Q: A phenylalanine sits on a loop of this target, just after a pair of glutamates. How does the starting minibinder meet it?

The target is a putative gamma-glutamylcyclotransferase: MEQLFSYGTLRSKEVQMRLFNKTLTSTPDQLLGYKLKSLKIEEEFGMADYVVVVPSDNHEDTIHGVVFNVTTEDLAKVDLFESNAYRRVSVKLNSGITAWVYMES

The starting binder has 86 residues: QDEYVELRRQNAYEISARAALVIFMEYGDKLSEDEVVEKIKKKLSPKIMFRIEVLFSDEEMEEMLRKARKEGLKEYRRIIKEEEQQ

Computed backbone of the complex, before any changes:
Amino acid sequence: MEQLFSYGTLRSKEVQMRLFNKTLTSTPDQLLGYKLKSLKIEEEFGMADYVVVVPSDNHEDTIHGVVFNVTTEDLAKVDLFESNAYRRVSVKLNSGITAWVYMES
Amino acid sequence: QDEYVELRRQNAYEISARAALVIFMEYGDKLSEDEVVEKIKKKLSPKIMFRIEVLFSDEEMEEMLRKARKEGLKEYRRIIKEEEQQ
């Protein structure tokens, strides 16, 4: 089992059902020292708007989200779903849990 | 969290509309609505189609692709009009 931190799309139960054929249980958690950044990223047929996680100069900046327990198969499905704009990085959350998070590539 | 889903759905719409523009540039305004929608699905990569299938129900996807076609046609017509003014 892997741990995955999400602040965004994967929190949707409809997305979970279509992506995993199941819903996931979650636990609230926080990512300290990071912030969300809006940017345009190259996709097929042009630029698209994304929100990405980036390190912050302000150590008090916090991203609120949830942690999912996922299988390695589930994580592979998330990798396929996510844009090439993201890379998966292992981080320590405020709770002390080590989890995957998708950050700016 | 609804805002993040909507951002991803809007991105998929915009990608689809640009694909529609490419189809209109290639074929002109000769294809039926259904033919254009099917060509959009074939032109988009498997990765983008997978993302669309996760973000939209079947009915929502068909509606989105028809809107994307309309937007692509509008842009095609704008470009052709500008070229005639050169």

A: That residue is target Phe45, and binder Arg18, Ala19, Val22, Lys43 and Leu44 gather around it. The binder's first helix also runs past target Tyr7 to Thr9, while its third helix covers a hydrophobic patch of target Val15, Leu19 and Phe81. All structures here are modeled, so every effect on binding is a prediction, not a measurement.

Q: What does the binder variant p.Val5Ala + p.Arg8Asn do?

A: Both first-helix residues rest against target Thr9. Arg8 also contacts target Phe81, hydrogen-bonds to its backbone and forms a salt bridge with target Glu82. The variant underperforms badly in silico, so the start remains the working design. Ala5 hardly reaches target Thr9, and Asn8 trades the arginine's contacts for a hydrogen bond to that threonine. Thinner packing may contribute, but the mutations cannot be judged separately.

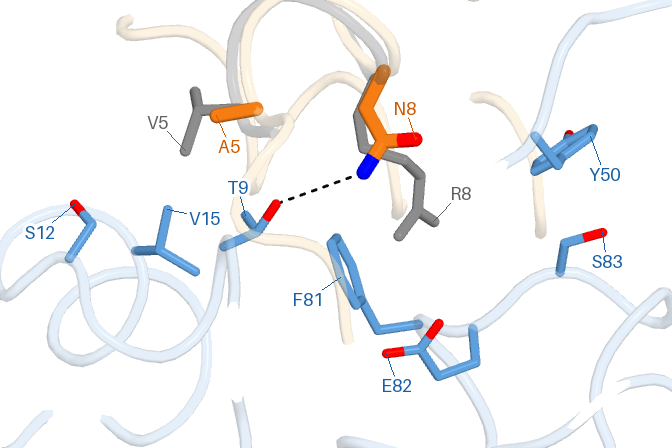
Binder p.Val5Ala + p.Arg8Asn near target Thr9, Phe81 and Glu82, with old side chains gray, new ones orange and target residues blue. These views use one predicted model apiece and draw its polar contacts as dashes; the description keeps to bonds found in a majority of the models.

Q: What about p.Ile15Gln?

A: Ile15, further along that helix, leans on target Glu43. The mutation is predicted to stabilize the complex and enters the working design. Gln15 lies against target Phe45 and hydrogen-bonds to the backbone of target Glu44, Phe45 and Gly46. Its amide probably satisfies exposed polar groups on the loop, which isoleucine cannot do.

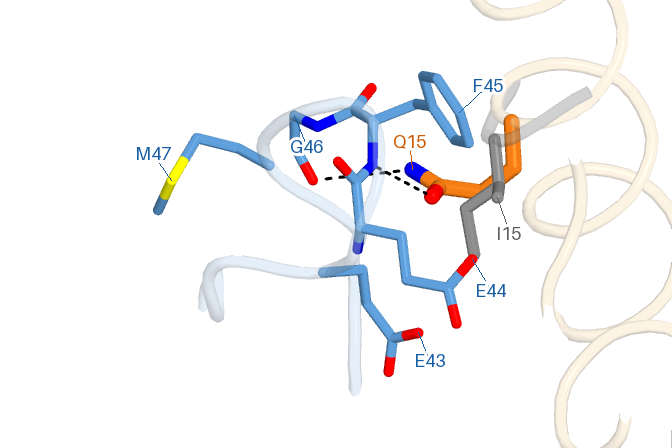
Binder p.Ile15Gln beside target Glu43 through Met47.

Q: And p.Gln1Tyr + p.Val54Asp?

A: Gln1, at the binder's tip, touches target Arg11. Val54, in the third helix, nestles among target Val15, Leu19 and Phe81, its backbone bonded to target Arg18. This variant is far less likely to bind, by the model, and has no reliable placement on the target. Burying a carboxylate in a hydrophobic patch is a plausible cause, though Tyr1 could contribute.

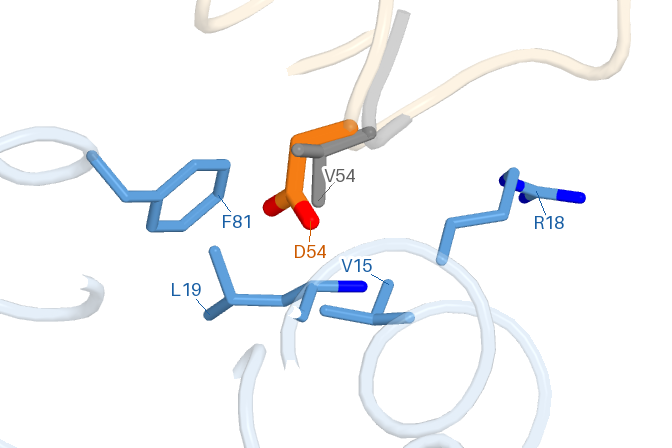
Binder p.Val54Asp, overlaid on the earlier design's pose, with target Val15, Arg18, Leu19 and Phe81.

Q: How does p.Val5Leu + p.Phe56Leu fare?

A: Val5 sits against target Thr9, and Phe56, in a binder loop, grazes target Arg18. Predicted affinity is about the same, and neither mutation is kept. Leu5 brushes target Thr9, Ser12 and Val15, and the Leu56 backbone bonds to target Arg18, but binder Val54 loses its packing against target Val15. Small gains and losses may cancel.

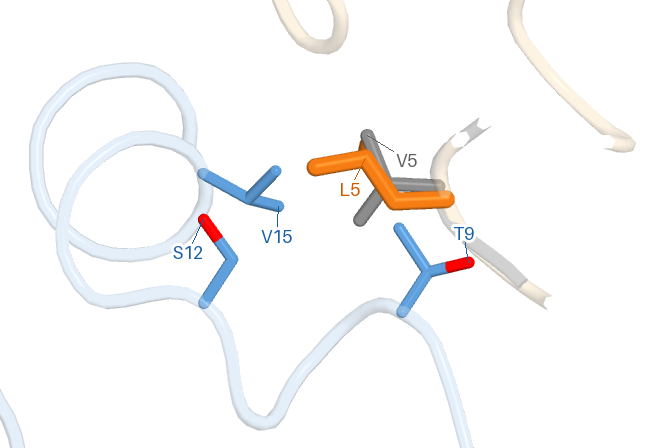
Binder p.Val5Leu with target Thr9, Ser12 and Val15.

Q: What happens with p.Leu44Arg + p.Val54Phe?

A: Loop residue Leu44 flanks target Phe45, and Val54 occupies the hydrophobic patch. The variant is expected to be a much weaker binder. Arg44 stays against target Phe45 and gains a salt bridge to target Glu44. Phe54 presses on target Arg18, Leu19 and Phe81, losing target Val15 and the backbone bond. The ring may be too large for the space, although its effect is not isolated.

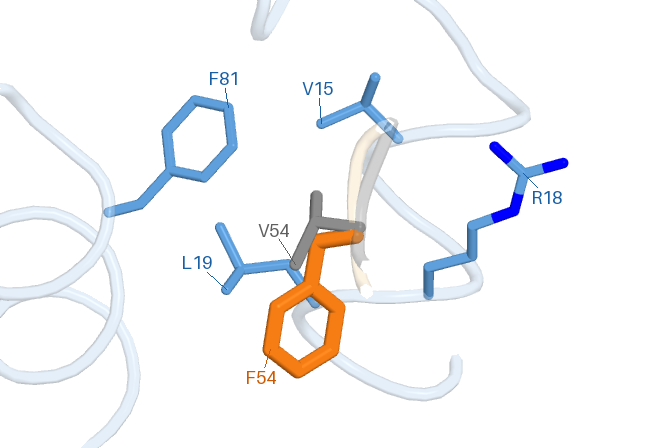
Binder p.Val54Phe among target Val15, Arg18, Leu19 and Phe81.

Q: What about removing a hydroxyl with p.Tyr4Phe?

A: Tyr4, early in the first helix, lies against target Tyr7, Gly8 and Val51. The variant performs about equally in silico, and tyrosine stays. Phe4 has the same partners, suggesting that the ring provides the contact.

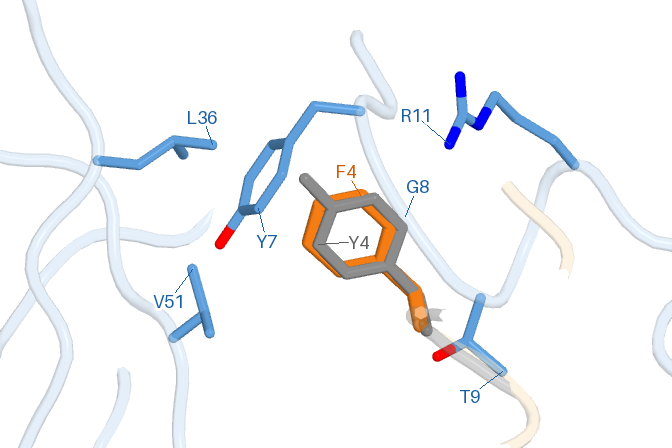
Binder p.Tyr4Phe with target Tyr7, Gly8 and Val51.

Q: And p.Leu55Asp?

A: Leu55, in the third helix, covers target Phe81 and bonds through its backbone to target Arg18. The mutation is expected to reduce affinity sharply, and no dependable bound arrangement emerges. Aspartate probably both removes hydrophobic contact and brings a charge where shedding water is costly.

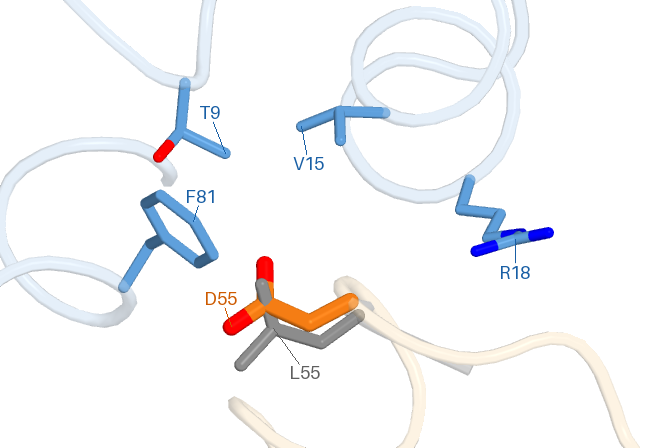
Binder p.Leu55Asp with target Thr9, Val15, Arg18 and Phe81.

Q: How about p.Leu7Lys + p.Arg51Trp?

A: First-helix Leu7 touches target Asp49. Third-helix Arg51 pairs with target Glu43, lies along target Phe81 and Ser83, and bonds to the backbone of target Phe81 and Glu82. The variant underperforms in silico. Lys7 shifts to target Val51. Trp51 keeps the Phe81 contacts and rests against target Glu43, whose salt bridge passes to binder Lys47. The rigid indole may fit less well than a flexible chain, but Lys7 could also be responsible.

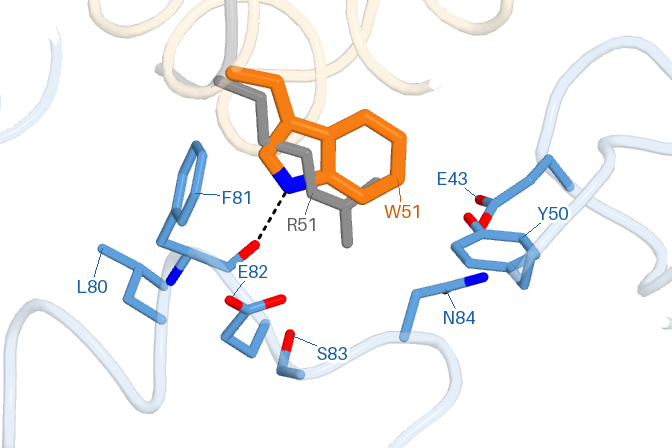
Binder p.Arg51Trp near target Glu43, Phe81, Glu82 and Ser83.

Q: What does p.Arg8Asp + p.Ile48Met do?

A: Arg8 engages target Phe81 and Glu82, while third-helix Ile48 touches target Glu44. This variant is expected to be a stronger binder, and both mutations join Gln15 in the working design. Asp8 hydrogen-bonds to target Thr9, and Met48 stays against target Glu44. The binder's Tyr4 backbone now bonds to target Thr9, and binder Lys47 to the backbone of target Leu80, while binder Arg51 loses its salt bridge. Better seating of the helices may outweigh the lost charge pairs, but neither mutation can take the credit alone.

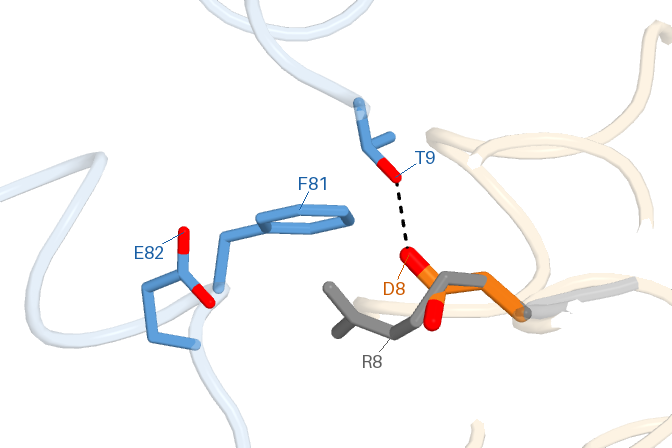
Binder p.Arg8Asp with target Thr9, Phe81 and Glu82.

Q: What comes of p.Ser57Asp?

A: Ser57, in the loop after the third helix, only skims target Arg18. Expected affinity is essentially unchanged, so serine stays. Asp57 is just as marginal a contact, apparently forming no useful charge pair.

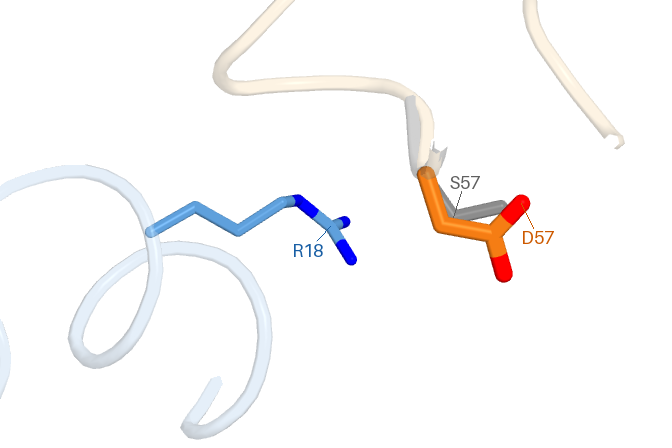
Binder p.Ser57Asp near target Arg18.

Q: And the combination p.Arg51Lys + p.Ser57Asp?

A: Arg51 now rests on target Phe81 and bonds to its backbone, while Ser57 skims target Arg18. The variant is level with the working design in silico and is not adopted. Lys51 keeps the packing without the hydrogen bond, and Asp57 remains peripheral, so that bond seems dispensable.

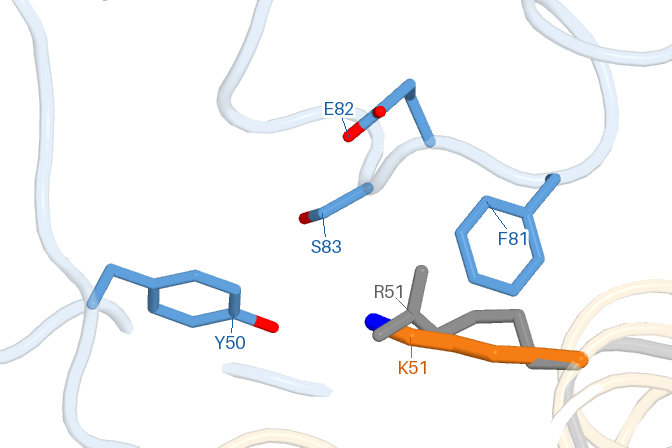
Binder p.Arg51Lys with target Tyr50, Phe81, Glu82 and Ser83.

Q: What about reversing a charge with p.Glu53Arg?

A: Glu53, in the third helix, makes only glancing contact with target Arg18. The complex is predicted to be about as stable, and glutamate stays. Arg53 is similarly remote, which probably explains why its charge matters little.

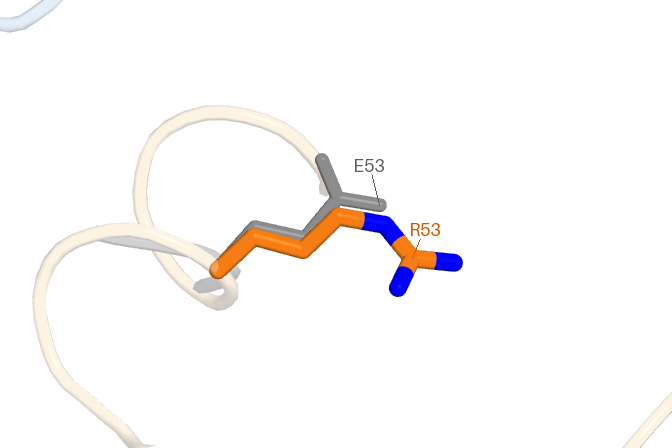
Binder p.Glu53Arg, with no target residue near enough to draw.

Q: How does p.Asp2Asn fare?

A: Asp2, at the start of the first helix, has no lasting target contact. The variant is about as likely to bind, by the model, and is not kept. Asn2 gains a hydrogen bond to the backbone of target Gly8, but a bond at the edge may merely replace one with water.

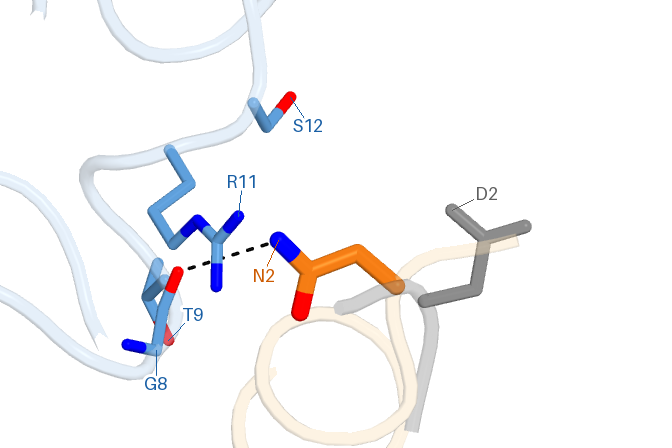
Binder p.Asp2Asn near target Gly8, Thr9, Arg11 and Ser12.

Q: What does p.Tyr4Phe do now that Asp8 and Met48 are present?

A: Tyr4 still meets target Tyr7, Gly8 and Val51, with its backbone bonded to target Thr9. Predicted affinity again holds steady, and the working design is unchanged. Phe4 preserves all those contacts, so the hydroxyl appears unnecessary in either setting.

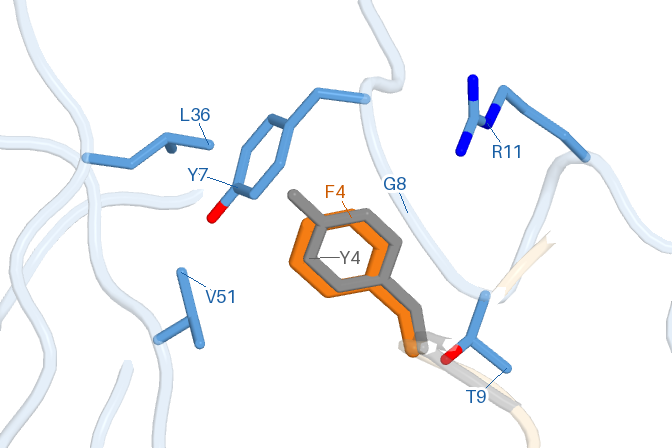
Binder p.Tyr4Phe with target Tyr7, Gly8, Thr9 and Val51.

Q: And p.Arg51Lys alone?

A: Arg51 has its packing and hydrogen bond with target Phe81. The variant roughly matches the working design in silico, and arginine stays. Lys51 retains only the packing, which suggests that the long aliphatic stem is the useful part.

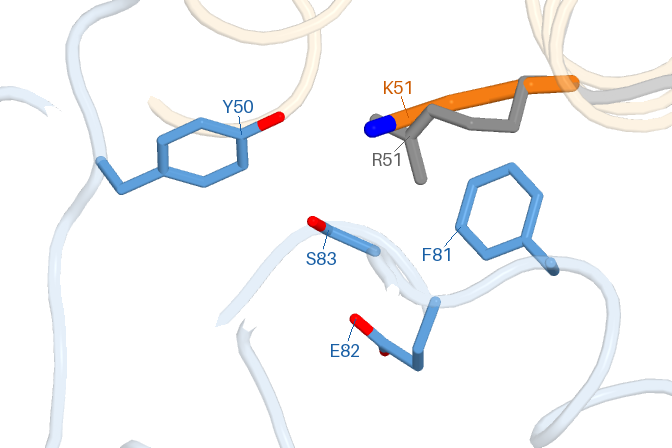
Binder p.Arg51Lys beside target Tyr50, Phe81, Glu82 and Ser83.

Q: What happens with p.Val54Trp?

A: Val54 sits among target Val15, Leu19 and Phe81, its backbone bonded to target Arg18. The mutation is predicted to destabilize the complex greatly. Trp54 keeps the bond and contacts target Arg18, Leu19 and Phe81, but leaves Val15, and binder Lys47 loses its bond to target Leu80. The bulk probably shifts the helix, consistent with the Phe54 variant.

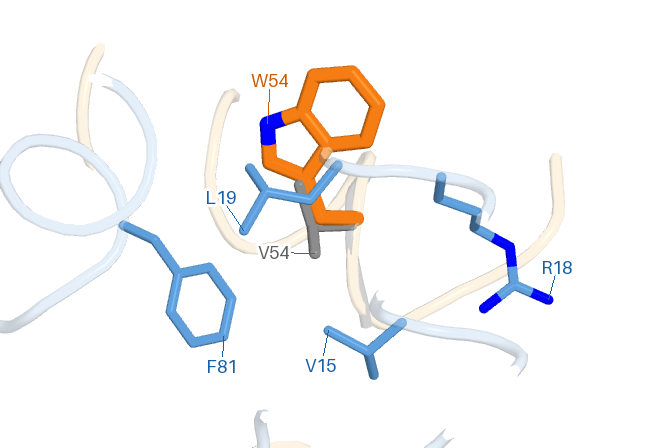
Binder p.Val54Trp among target Val15, Arg18, Leu19 and Phe81.

Q: How about p.Gln15Asn + p.Ala19Tyr?

A: Both first-helix residues touch target Phe45, and Gln15 bonds to that loop's backbone. The variant is much less likely to bind, by the model. Asn15 bonds to target Glu43 instead, while Tyr19 bonds to target Glu44 and contacts Phe45. Binder Lys43 and Leu44 lose touch with target Phe45, and binder Arg18 loses its bond to that residue's backbone. Asparagine may be too short, tyrosine may crowd the pocket, or both.

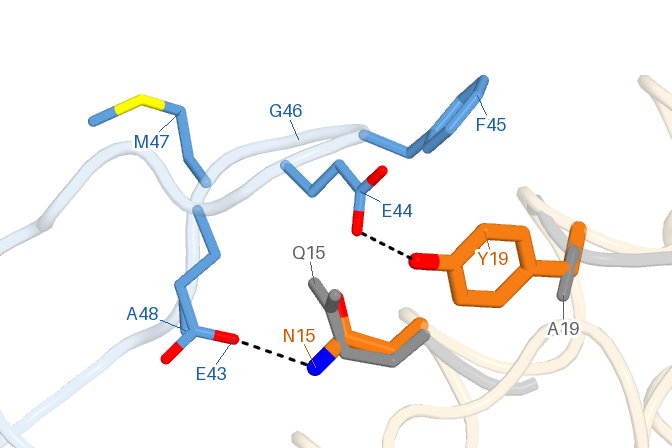
Binder p.Gln15Asn + p.Ala19Tyr beside target Glu43 through Ala48.

Q: What does p.Leu7Met do?

A: Leu7 rests against target Asp49. The variant is expected to bind about equally well, and leucine stays. Met7 contacts target Val51 instead, apparently an even exchange.

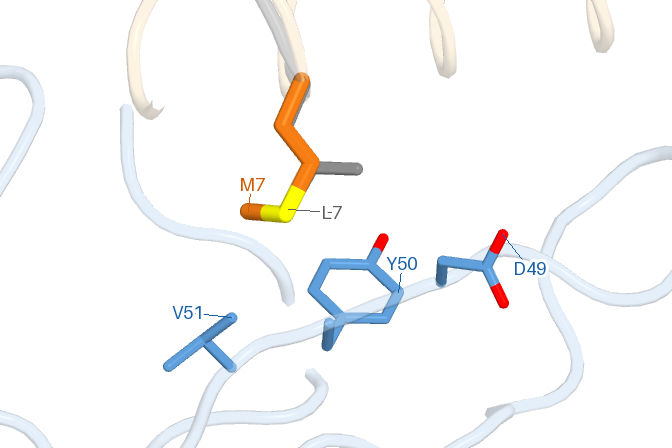
Binder p.Leu7Met with target Asp49, Tyr50 and Val51.

Q: And p.Glu14Gln?

A: Glu14, in the first helix, has no persistent target partner in the working design. Predicted affinity hardly moves, and the mutation is not kept. Gln14 finds no partner either, so this charge seems unimportant here.

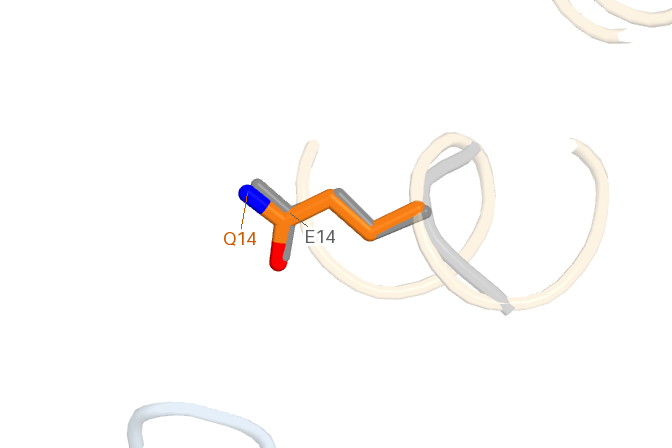
Binder p.Glu14Gln, with no target residue within drawing distance.

Q: Which design comes out best overall?

A: It is the one carrying p.Arg8Asp + p.Ile15Gln + p.Ile48Met, which outperforms the start in silico and has a confidently predicted interface.

Its sequence is: QDEYVELDRQNAYEQSARAALVIFMEYGDKLSEDEVVEKIKKKLSPKMMFRIEVLFSDEEMEEMLRKARKEGLKEYRRIIKEEEQQ

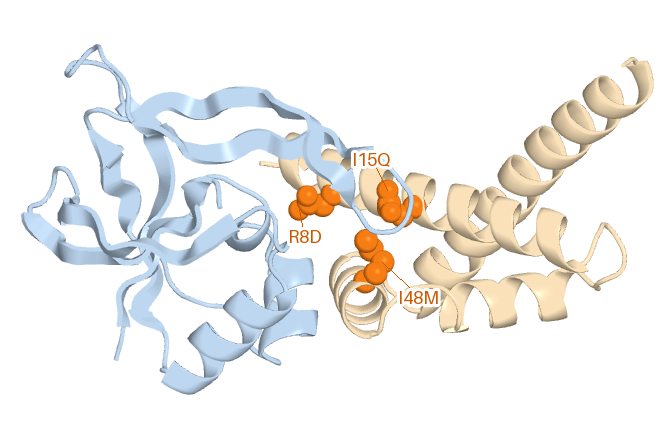
The whole final complex, with the target pale blue, the binder pale orange and the side chains that differ from the start as orange spheres.

Q: What does this target want from a binder?

A: The predictions favor a close fit around target Phe45 and Phe81. At the Phe45 loop, they favor glutamine at binder position 15 to reach the backbone, with binder Arg18, Ala19, Val22, Lys43 and Leu44 surrounding the ring. Shortening position 15 while enlarging position 19 is strongly disfavored.

At the Phe81 patch, they favor hydrophobic binder residues: Phe50, which is untested, a compact Val54, and Leu55. Every variant with an aromatic at 54, or aspartate at 54 or 55, underperforms badly in silico. Binder position 51 accepts either arginine or lysine.

Near target Thr9, either tyrosine or phenylalanine serves at binder position 4, and Asp8 is favored when accompanied by Met48 against target Glu44. Charge changes at binder positions 2, 14, 53 and 57 make little predicted difference. Overall, the predictions favor well-sized hydrophobic side chains and hydrogen bonds to the backbone of the Phe45 loop over added salt bridges.